# Mutating a nanobody against a CdiI immunity protein

The target is a CdiI immunity protein domain-containing protein from Burkholderiales.

Target sequence: MPTIISKGQQQFPDLAAFIGGWFHQDFDIHGNSLEEVVAAFKAESDAALVAPLVDDIDAFLATGDEGMEERFQDIFRPDIIPTSFRPTTRAFLLAVREALVAGPG

Starting nanobody and first baseline, numbered sequentially along the chain: QWQLVESGGGLVQAGGSLRLSCTASGFDSIPNYAGWYRQTAGNEREWVAFISPSGRTTYADSVKGRFTISRDNAKNTVYLQMNSLKPEDTAVYYCATFEVKNFEIKWYWGQGTPVTVSS

In silico complex, binder last:
Amino acid sequence: MPTIISKGQQQFPDLAAFIGGWFHQDFDIHGNSLEEVVAAFKAESDAALVAPLVDDIDAFLATGDEGMEERFQDIFRPDIIPTSFRPTTRAFLLAVREALVAGPG
Amino acid sequence: QWQLVESGGGLVQAGGSLRLSCTASGFDSIPNYAGWYRQTAGNEREWVAFISPSGRTTYADSVKGRFTISRDNAKNTVYLQMNSLKPEDTAVYYCATFEVKNFEIKWYWGQGTPVTVSS
Repeated sequence: MPTIISKGQQQFPDLAAFIGGWFHQDFDIHGNSLEEVVAAFKAESDAALVAPLVDDIDAFLATGDEGMEERFQDIFRPDIIPTSFRPTTRAFLLAVREALVAGPG
Repeated sequence: QWQLVESGGGLVQAGGSLRLSCTASGFDSIPNYAGWYRQTAGNEREWVAFISPSGRTTYADSVKGRFTISRDNAKNTVYLQMNSLKPEDTAVYYCATFEVKNFEIKWYWGQGTPVTVSS
């Protein structure tokens, strides 16, 4: 049977993989902070994956602020919603982006 | 200071094609990110397409399959190839870029190029 590819996997593949793999229910069951999740991603993933992820975050942000919460939910269908970590999806994505581009320390 | 200049707009019959260009000029090189937006009278600007530094493209559902965004970094130019145009595509088209810095987004806009699609 053919595999169904979600909107997120088609439009924002690295962001979809990141949200699905790192903000799923099993990973965050003990209340890890956003920064700790991003740090774990950077420690466990090929460093070359950071730039494409940042690109996907920026591509999603470029679609505009209006309706962003609904758009994020429709596209990525996350197990854990961004507002568990920040007041808005926009603030969540900007915080993730900042943590991704920060230096080793 | 940055200046984005759009060109290529005009009047075209439904089903036709246009190619829009956006050239960055000014102090430094073109920003890494570029997008096309459009606006009809009385409405907010609507995102159309985006191209990343690595060349990944994303499109609004209303134009997917009909519009193609591309970039020529040597010319500091971003293009929007618009095929199978519909009267609903009539708008002023803007190119734009943004920077993300310190948890904020700063936008840079061109002046716009009008596109009219007649039925």

All structures and binding outcomes here are computed, not measured.

## Candidate 1

Problem: Which direction does predicted binding move with the binder mutation N102→H?

Solution: It stays about flat, so the baseline is kept. In CDR3, N102 has no lasting contact with the target, and histidine only grazes target E98. Binder Y37 gains packing against target A62, to no evident benefit.

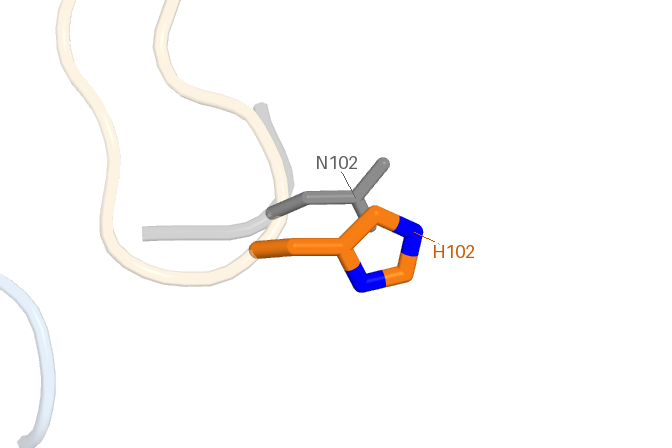
N102→H, with the old side chain gray and the new one orange; target residues, blue in other close-ups, are too distant to be drawn. These views use one predicted model apiece and draw its polar contacts as dashes; some don't hold up in repeat predictions, and the text doesn't count them.

## Candidate 2

Problem: Say whether the binder's CDR3 mutations N102→T, F103→W and W107→V raise predicted binding.

Solution: They don't; they lower it, and are dropped. In the baseline, F103 rests on target A95 and E98, and W107 brushes target A62. The variant cannot be placed reliably on the target, so contacts cannot explain the loss.

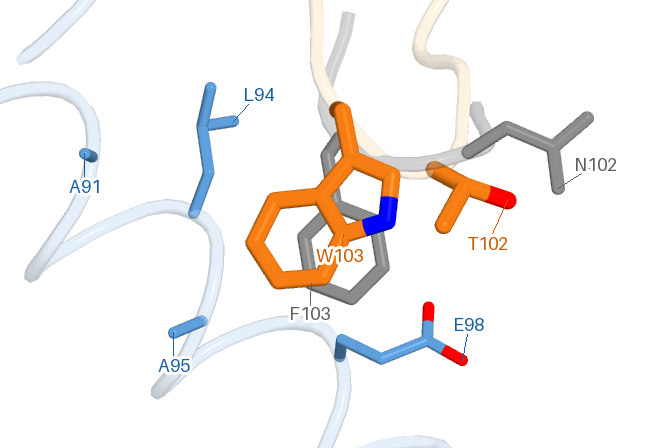
F103→W and N102→T near target A91, L94, A95 and E98.

## Candidate 3

Problem: Can a binder with R56→K and V100→I out-bind the baseline in the model?

Solution: Yes, it is predicted to, and it becomes the baseline. In CDR2, R56 forms salt bridges with target D14 and D56. Lysine keeps the D56 bridge and trades the other for a hydrogen bond to the target's Q11 backbone. In CDR3, isoleucine covers target L94 and R97 as valine does, with slightly more nonpolar surface. Either mutation could supply the gain.

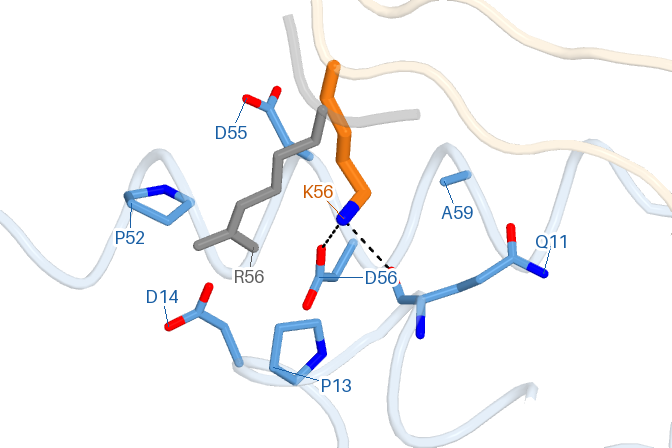
R56→K among target Q11, D14, D55 and D56.

## Candidate 4

Problem: Would you expect K56→M, Y59→F and F103→H to help this binder engage the target?

Solution: No, they should hinder engagement severely, and the baseline stands. No dependable bound structure emerges. Methionine cannot keep lysine's salt bridge to target D56, and histidine offers a more polar ring to target A95, but both explanations are conjecture. Binder Y59 bonds to target Q11 through its backbone, which phenylalanine could also do.

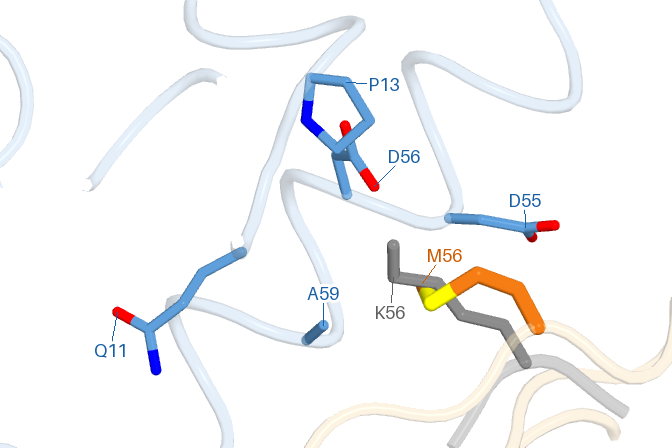
K56→M beside target Q11, D55 and D56.

## Candidate 5

Problem: Which way does modelled binding move with Y33→L in the binder's CDR1?

Solution: Upward, and L33 joins the baseline. Tyrosine hydrogen-bonds to target D58 and R97 and lies against D58, whereas leucine keeps only the packing. Meanwhile, binder K56 settles against target D55 and D56. The smaller side chain may let the neighbouring loop sit closer, and the lost bonds may be worth little when water can replace them.

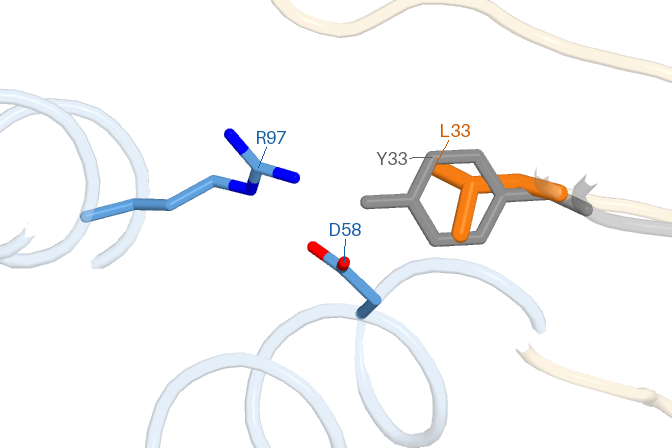
Y33→L with target D58 and R97.

## Candidate 6

Problem: Say whether F50→I, I100→T and I105→V in the binder raise predicted binding.

Solution: They don't; the prediction falls, and none is kept. In CDR2, residue 50 still meets target A59 and A62 but exchanges D58 for T63. In CDR3, T100 loses target L94, and V105 only skims L61, R90 and L94. Binder K56 also loses packing and its bond to target Q11. All three side chains shrink, which probably leaves the interface less well filled.

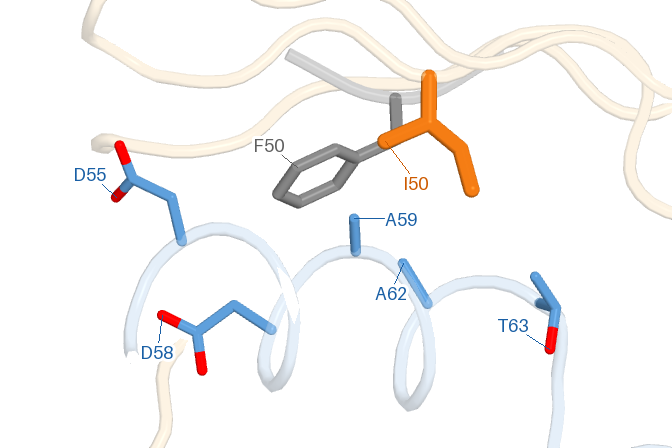
F50→I facing target D58, A59, A62 and T63.

## Candidate 7

Problem: Can a binder with I105→V alone out-bind the baseline in the model?

Solution: No, it is predicted to fall short, so I105 stays. Isoleucine spans target L61, R90 and L94, while valine, one carbon shorter, no longer reaches L61. That extra reach into a leucine-lined patch appears to matter.

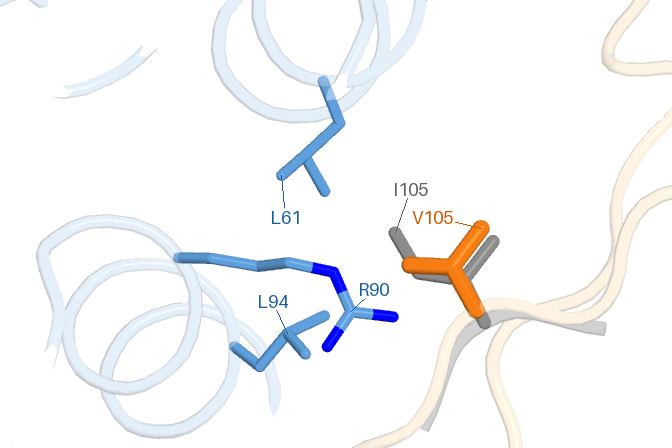
I105→V against target L61, R90 and L94.

## Candidate 8

Problem: Would you expect W107→L, in CDR3, to help this binder engage the target?

Solution: No, it should hinder engagement greatly, and it is discarded. Tryptophan lies against target A62 in this baseline, but leucine finds no lasting partner. The effects spread: binder F50 slips from target D58 and A59 toward T63, and binder K56 loses its bond to target Q11. A few new contacts do not compensate. The aromatic ring may help set how the whole binder sits.

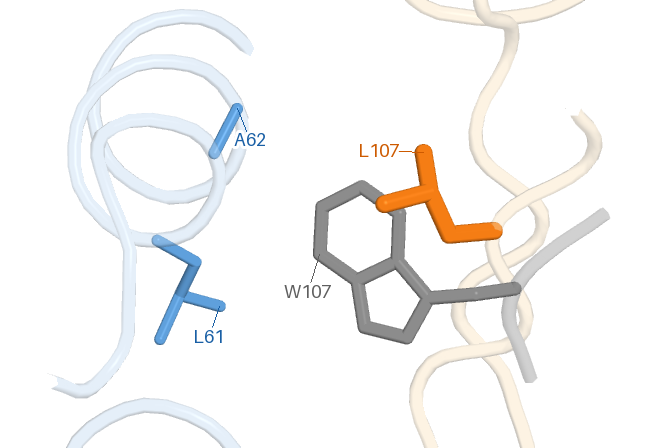
W107→L beside target L61 and A62.

## Candidate 9

Problem: Which direction does computed binding move with the binder mutations P53→R, K56→I and F98→M?

Solution: Steeply downward, leaving the baseline unchanged. I56 gives up the salt bridge to target D56 and the bond to Q11, and R53 merely brushes D55. M98 adds target D58 to its contact with A62, but the binder shifts, and its framework residues Y37 and W47 lose their contacts with target A62 and T63, respectively. Removing lysine from an acidic patch is a plausible cause, though not an isolated one.

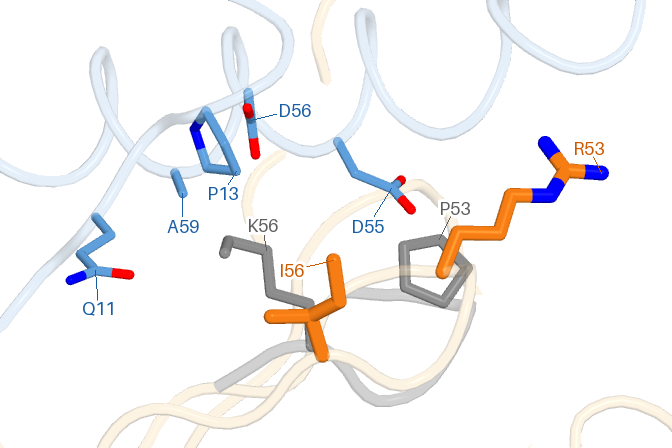
K56→I and P53→R near target Q11, D55 and D56.

## Candidate 10

Problem: Say whether the binder mutation I105→R raises predicted binding.

Solution: It doesn't; it lowers it sharply, and isoleucine is retained. The modelled complex is too uncertain to show new contacts. Arginine would bring a long, positive side chain to target L61, L94 and the likewise positive R90, so repulsion and lost nonpolar packing are reasonable guesses.

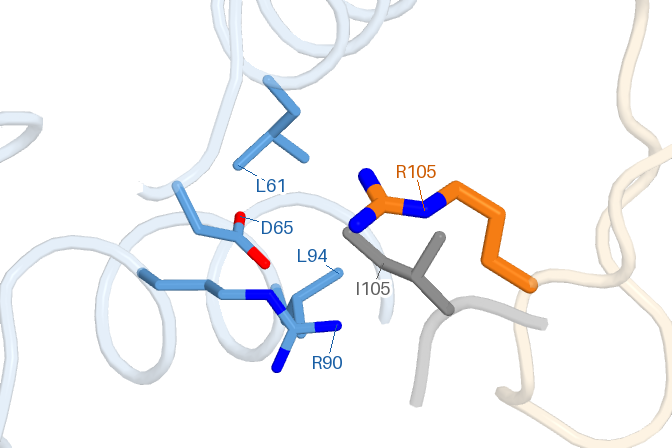
I105→R with target L61, D65, R90 and L94.

## Candidate 11

Problem: Can a binder carrying S54→A and F103→W out-bind the baseline in the model?

Solution: No, its predicted binding is weaker, and it is set aside. In CDR2, alanine lacks the hydroxyl through which S54 bonds to target D55. Tryptophan meets target A95 and E98 just as phenylalanine does. The missing bond is the visible loss, although the larger ring may also carry a cost.

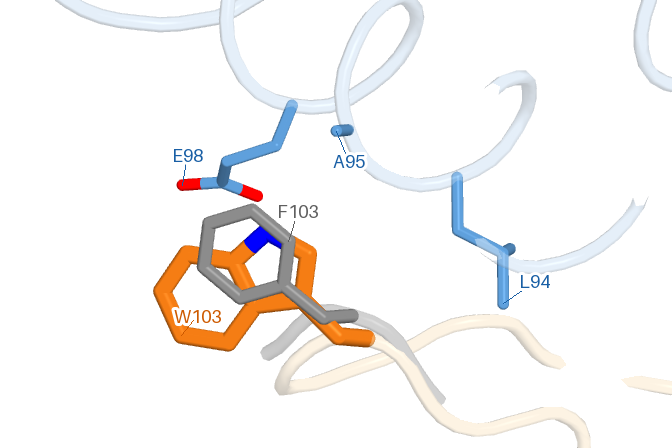
F103→W over target L94, A95 and E98.

## Candidate 12

Problem: Would you expect L33→D and F50→L to help this binder engage the target?

Solution: No, they should impair engagement badly, so neither is adopted. Aspartate replaces a nonpolar contact with a negative charge near target D55 and D58, which probably repel it. L50 keeps target A59 and A62 but loses D58, and binder K56 loses its bond to target Q11. Each mutation's share is unknown.

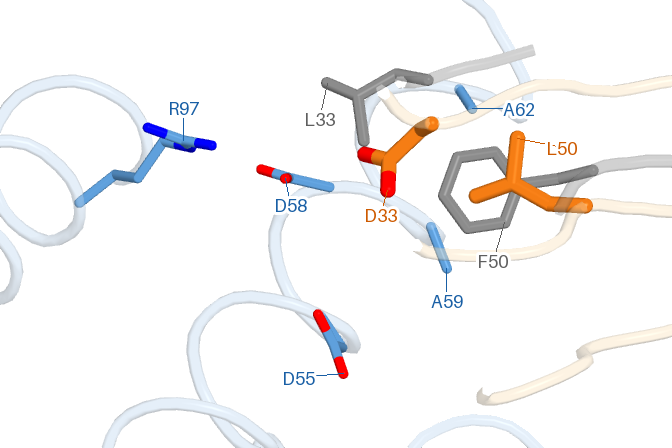
F50→L and L33→D near target D55, D58, A59 and A62.

## Candidate 13

Problem: Which way does predicted binding move with P31→L, S52→A and W107→Y in the binder?

Solution: Upward, and all three enter the baseline. Residue 31, in CDR1, has no lasting target contact before or after. A52 rests against target D55, which serine only grazes. Y107 stays aromatic but exchanges firm contact with target A62 for light touches on L61, A62 and G64. Elsewhere in CDR3, the backbones of I100 and N102 gain hydrogen bonds to target R97 and E98, and I100 reaches target D58. The loop may be better seated, but no single mutation can take the credit.

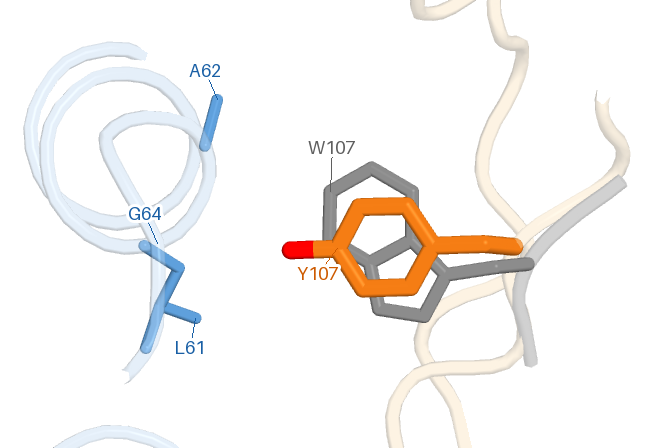
W107→Y beside target L61, A62 and G64.

## Candidate 14

Problem: Say whether the binder mutations K56→Y, T58→F and K101→H raise modelled binding.

Solution: They don't; it drops far in the model, and the baseline holds. Y56 only brushes target D55, forfeiting lysine's links to Q11 and D56. Residue 58, in CDR2, moves from target Q11 to F12, D56 and A59, while residue 101 remains at the fringe of target E98. The added aromatic packing apparently cannot replace the lysine.

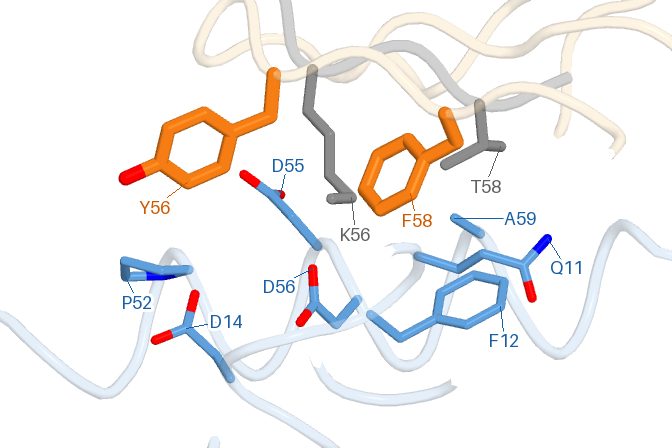
K56→Y and T58→F among target Q11, F12, D55, D56 and A59.

## Candidate 15

Problem: Can a binder with the CDR2 mutations F50→Y, A52→T and T58→H out-bind the baseline in the model?

Solution: No, it is predicted to fall far short and is not kept. The binder sits differently, with residue 50 leaving target D58, A59 and A62 for I5. T52 gains a hydrogen bond to target D55, but H58 scarcely reaches Q11, and binder Y37 loses its bond to the target's A62 backbone. Added bulk and polarity may dislodge the binder from this helix.

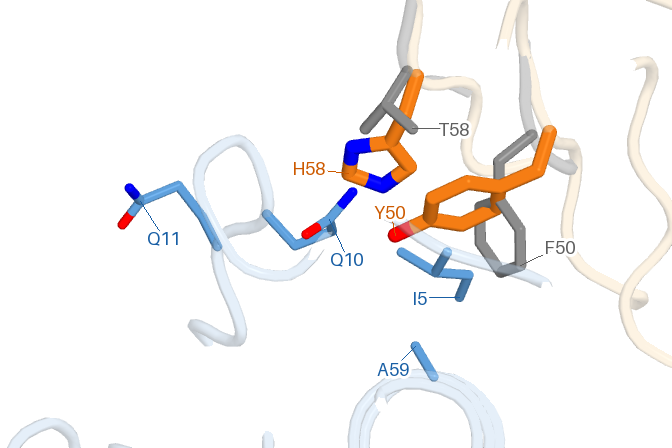
F50→Y and T58→H near target I5, Q10, Q11 and A59, with the old binder laid onto the new pose.

## Candidate 16

Problem: Would you expect T58→Y, F103→Y and I105→E to help this binder engage the target?

Solution: No, predicted engagement seems unaffected, and the baseline remains. Y58 leaves target Q11 to lie against F12, D56 and A59, hydrogen-bonding to D55 and D56. Y103 loses target A95 and the backbone bond to E98. E105 gives up target L61 and L94 but forms a salt bridge with R90. Gains and losses may cancel, so the tie does not show that each mutation is harmless alone.

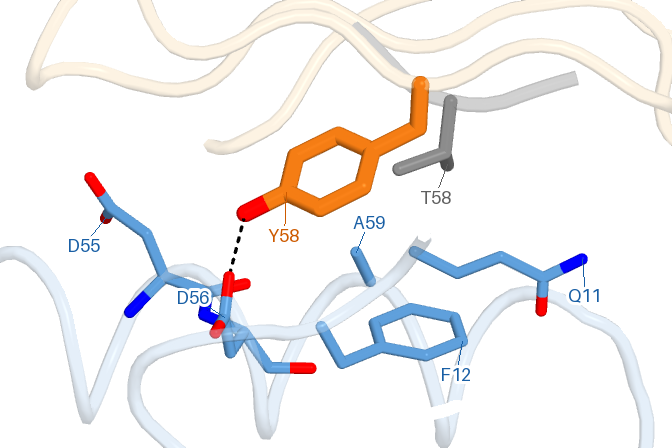
T58→Y with target Q11, F12, D55, D56 and A59.

## Candidate 17

Problem: Which direction does computed binding move with P53→S in the binder's CDR2?

Solution: Nowhere of note, so proline stays. Both residues only skim target D55. Binder K56 loses some packing against target D55 and D56 but retains its salt bridge and hydrogen bond, which may be the more valuable contacts.

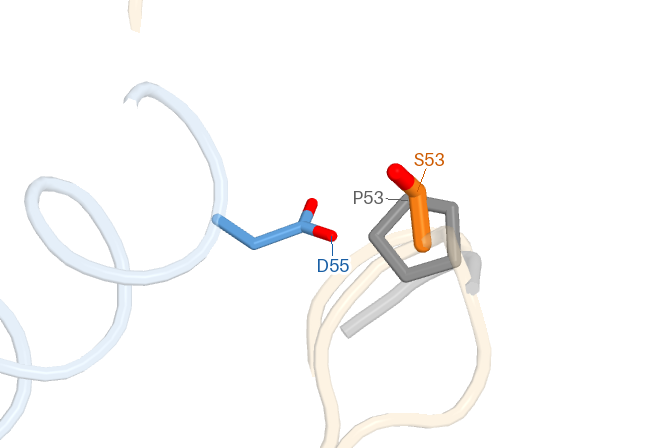
P53→S next to target D55.

## Candidate 18

Problem: Say whether T58→W, N102→Y and E104→Q in the binder raise predicted binding.

Solution: They don't; the prediction is about level, and the baseline is unchanged. W58 spreads over target Q11, F12, D55 and A59 and bonds to Q11 and D56. However, binder W47 loses target A62, F50 loses target D58, and S54 loses its bond to target D55, perhaps offsetting the gain. Y102 preserves the backbone bond to target E98, and residue 104 remains peripheral.

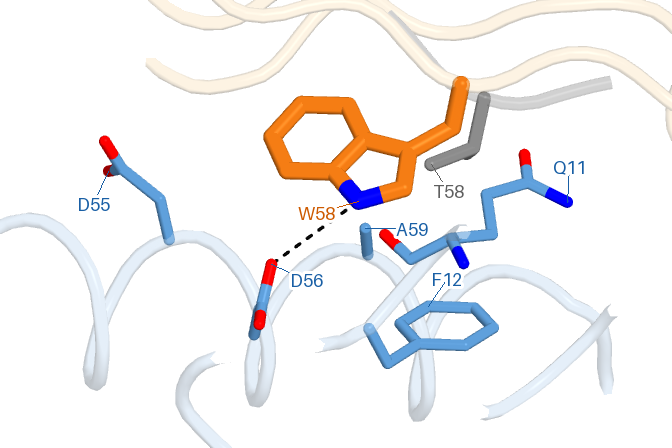
T58→W among target Q11, F12, D55, D56 and A59.

## Candidate 19

Problem: Can a binder with F50→N, T57→L and I105→L out-bind the baseline in the model?

Solution: No, its predicted binding is much weaker, and it is dropped. N50 bonds to the target's A59 backbone but leaves D58 and A62. Residue 57 loses its faint contact with target Q11. L105 keeps target L61 and gains a backbone bond to R90, but no longer packs against R90 or L94. The new hydrogen bonds seem a poor exchange for the lost packing.

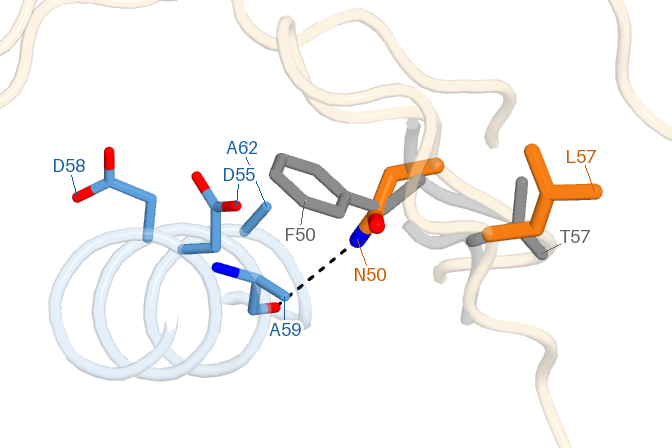
F50→N and T57→L near target D55, D58, A59 and A62.

## What this target wants from a binder

The best design is candidate 13, predicted to bind far better than the start, with a confidently modelled interface. It carries P31→L, Y33→L, S52→A, R56→K, V100→I and W107→Y.

Final sequence: QWQLVESGGGLVQAGGSLRLSCTASGFDSILNLAGWYRQTAGNEREWVAFIAPSGKTTYADSVKGRFTISRDNAKNTVYLQMNSLKPEDTAVYYCATFEIKNFEIKYYWGQGTPVTVSS

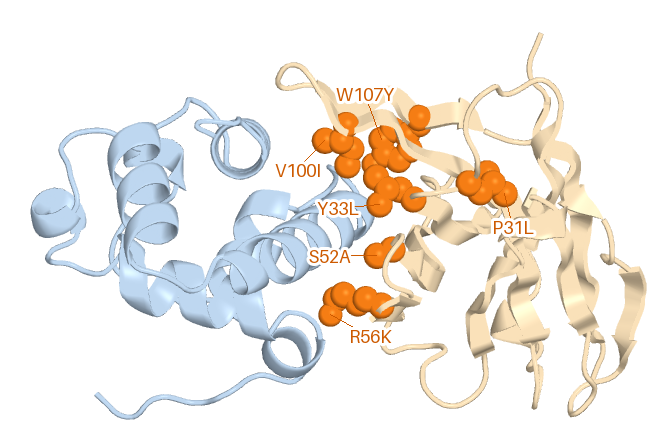
The final complex, with the target pale blue, the binder pale orange and side chains that differ from the start as orange spheres.

Along the target helix from D55 to T63, the predictions favor leucine over tyrosine at binder position 33, and phenylalanine at 50 over target A59 and A62. Framework Y37 and W47 hold the end of that helix. At its acidic start, the favored binder offers a small A52, a hydrogen-bonding S54 and a positive K56, which also reaches target Q11 alongside binder T58 and Y59.

Toward the target helix from R90 to E98, the predictions favor nonpolar binder residues I100, F103 and I105, supported by CDR3 backbone hydrogen bonds, and an aromatic residue at 107 near target A62. Single mutations support the preferences at 33, 105 and 107; the rest are inferred from contacts and combined changes.

The predictions argue against a negative charge at binder position 33, replacing F50 or removing the charge at 56, all tested only in combination. They also disfavor valine or arginine at 105 and leucine at 107. Candidates with larger rings at 58 or changes at 53 and 102 bring no predicted gain, even when they add contacts.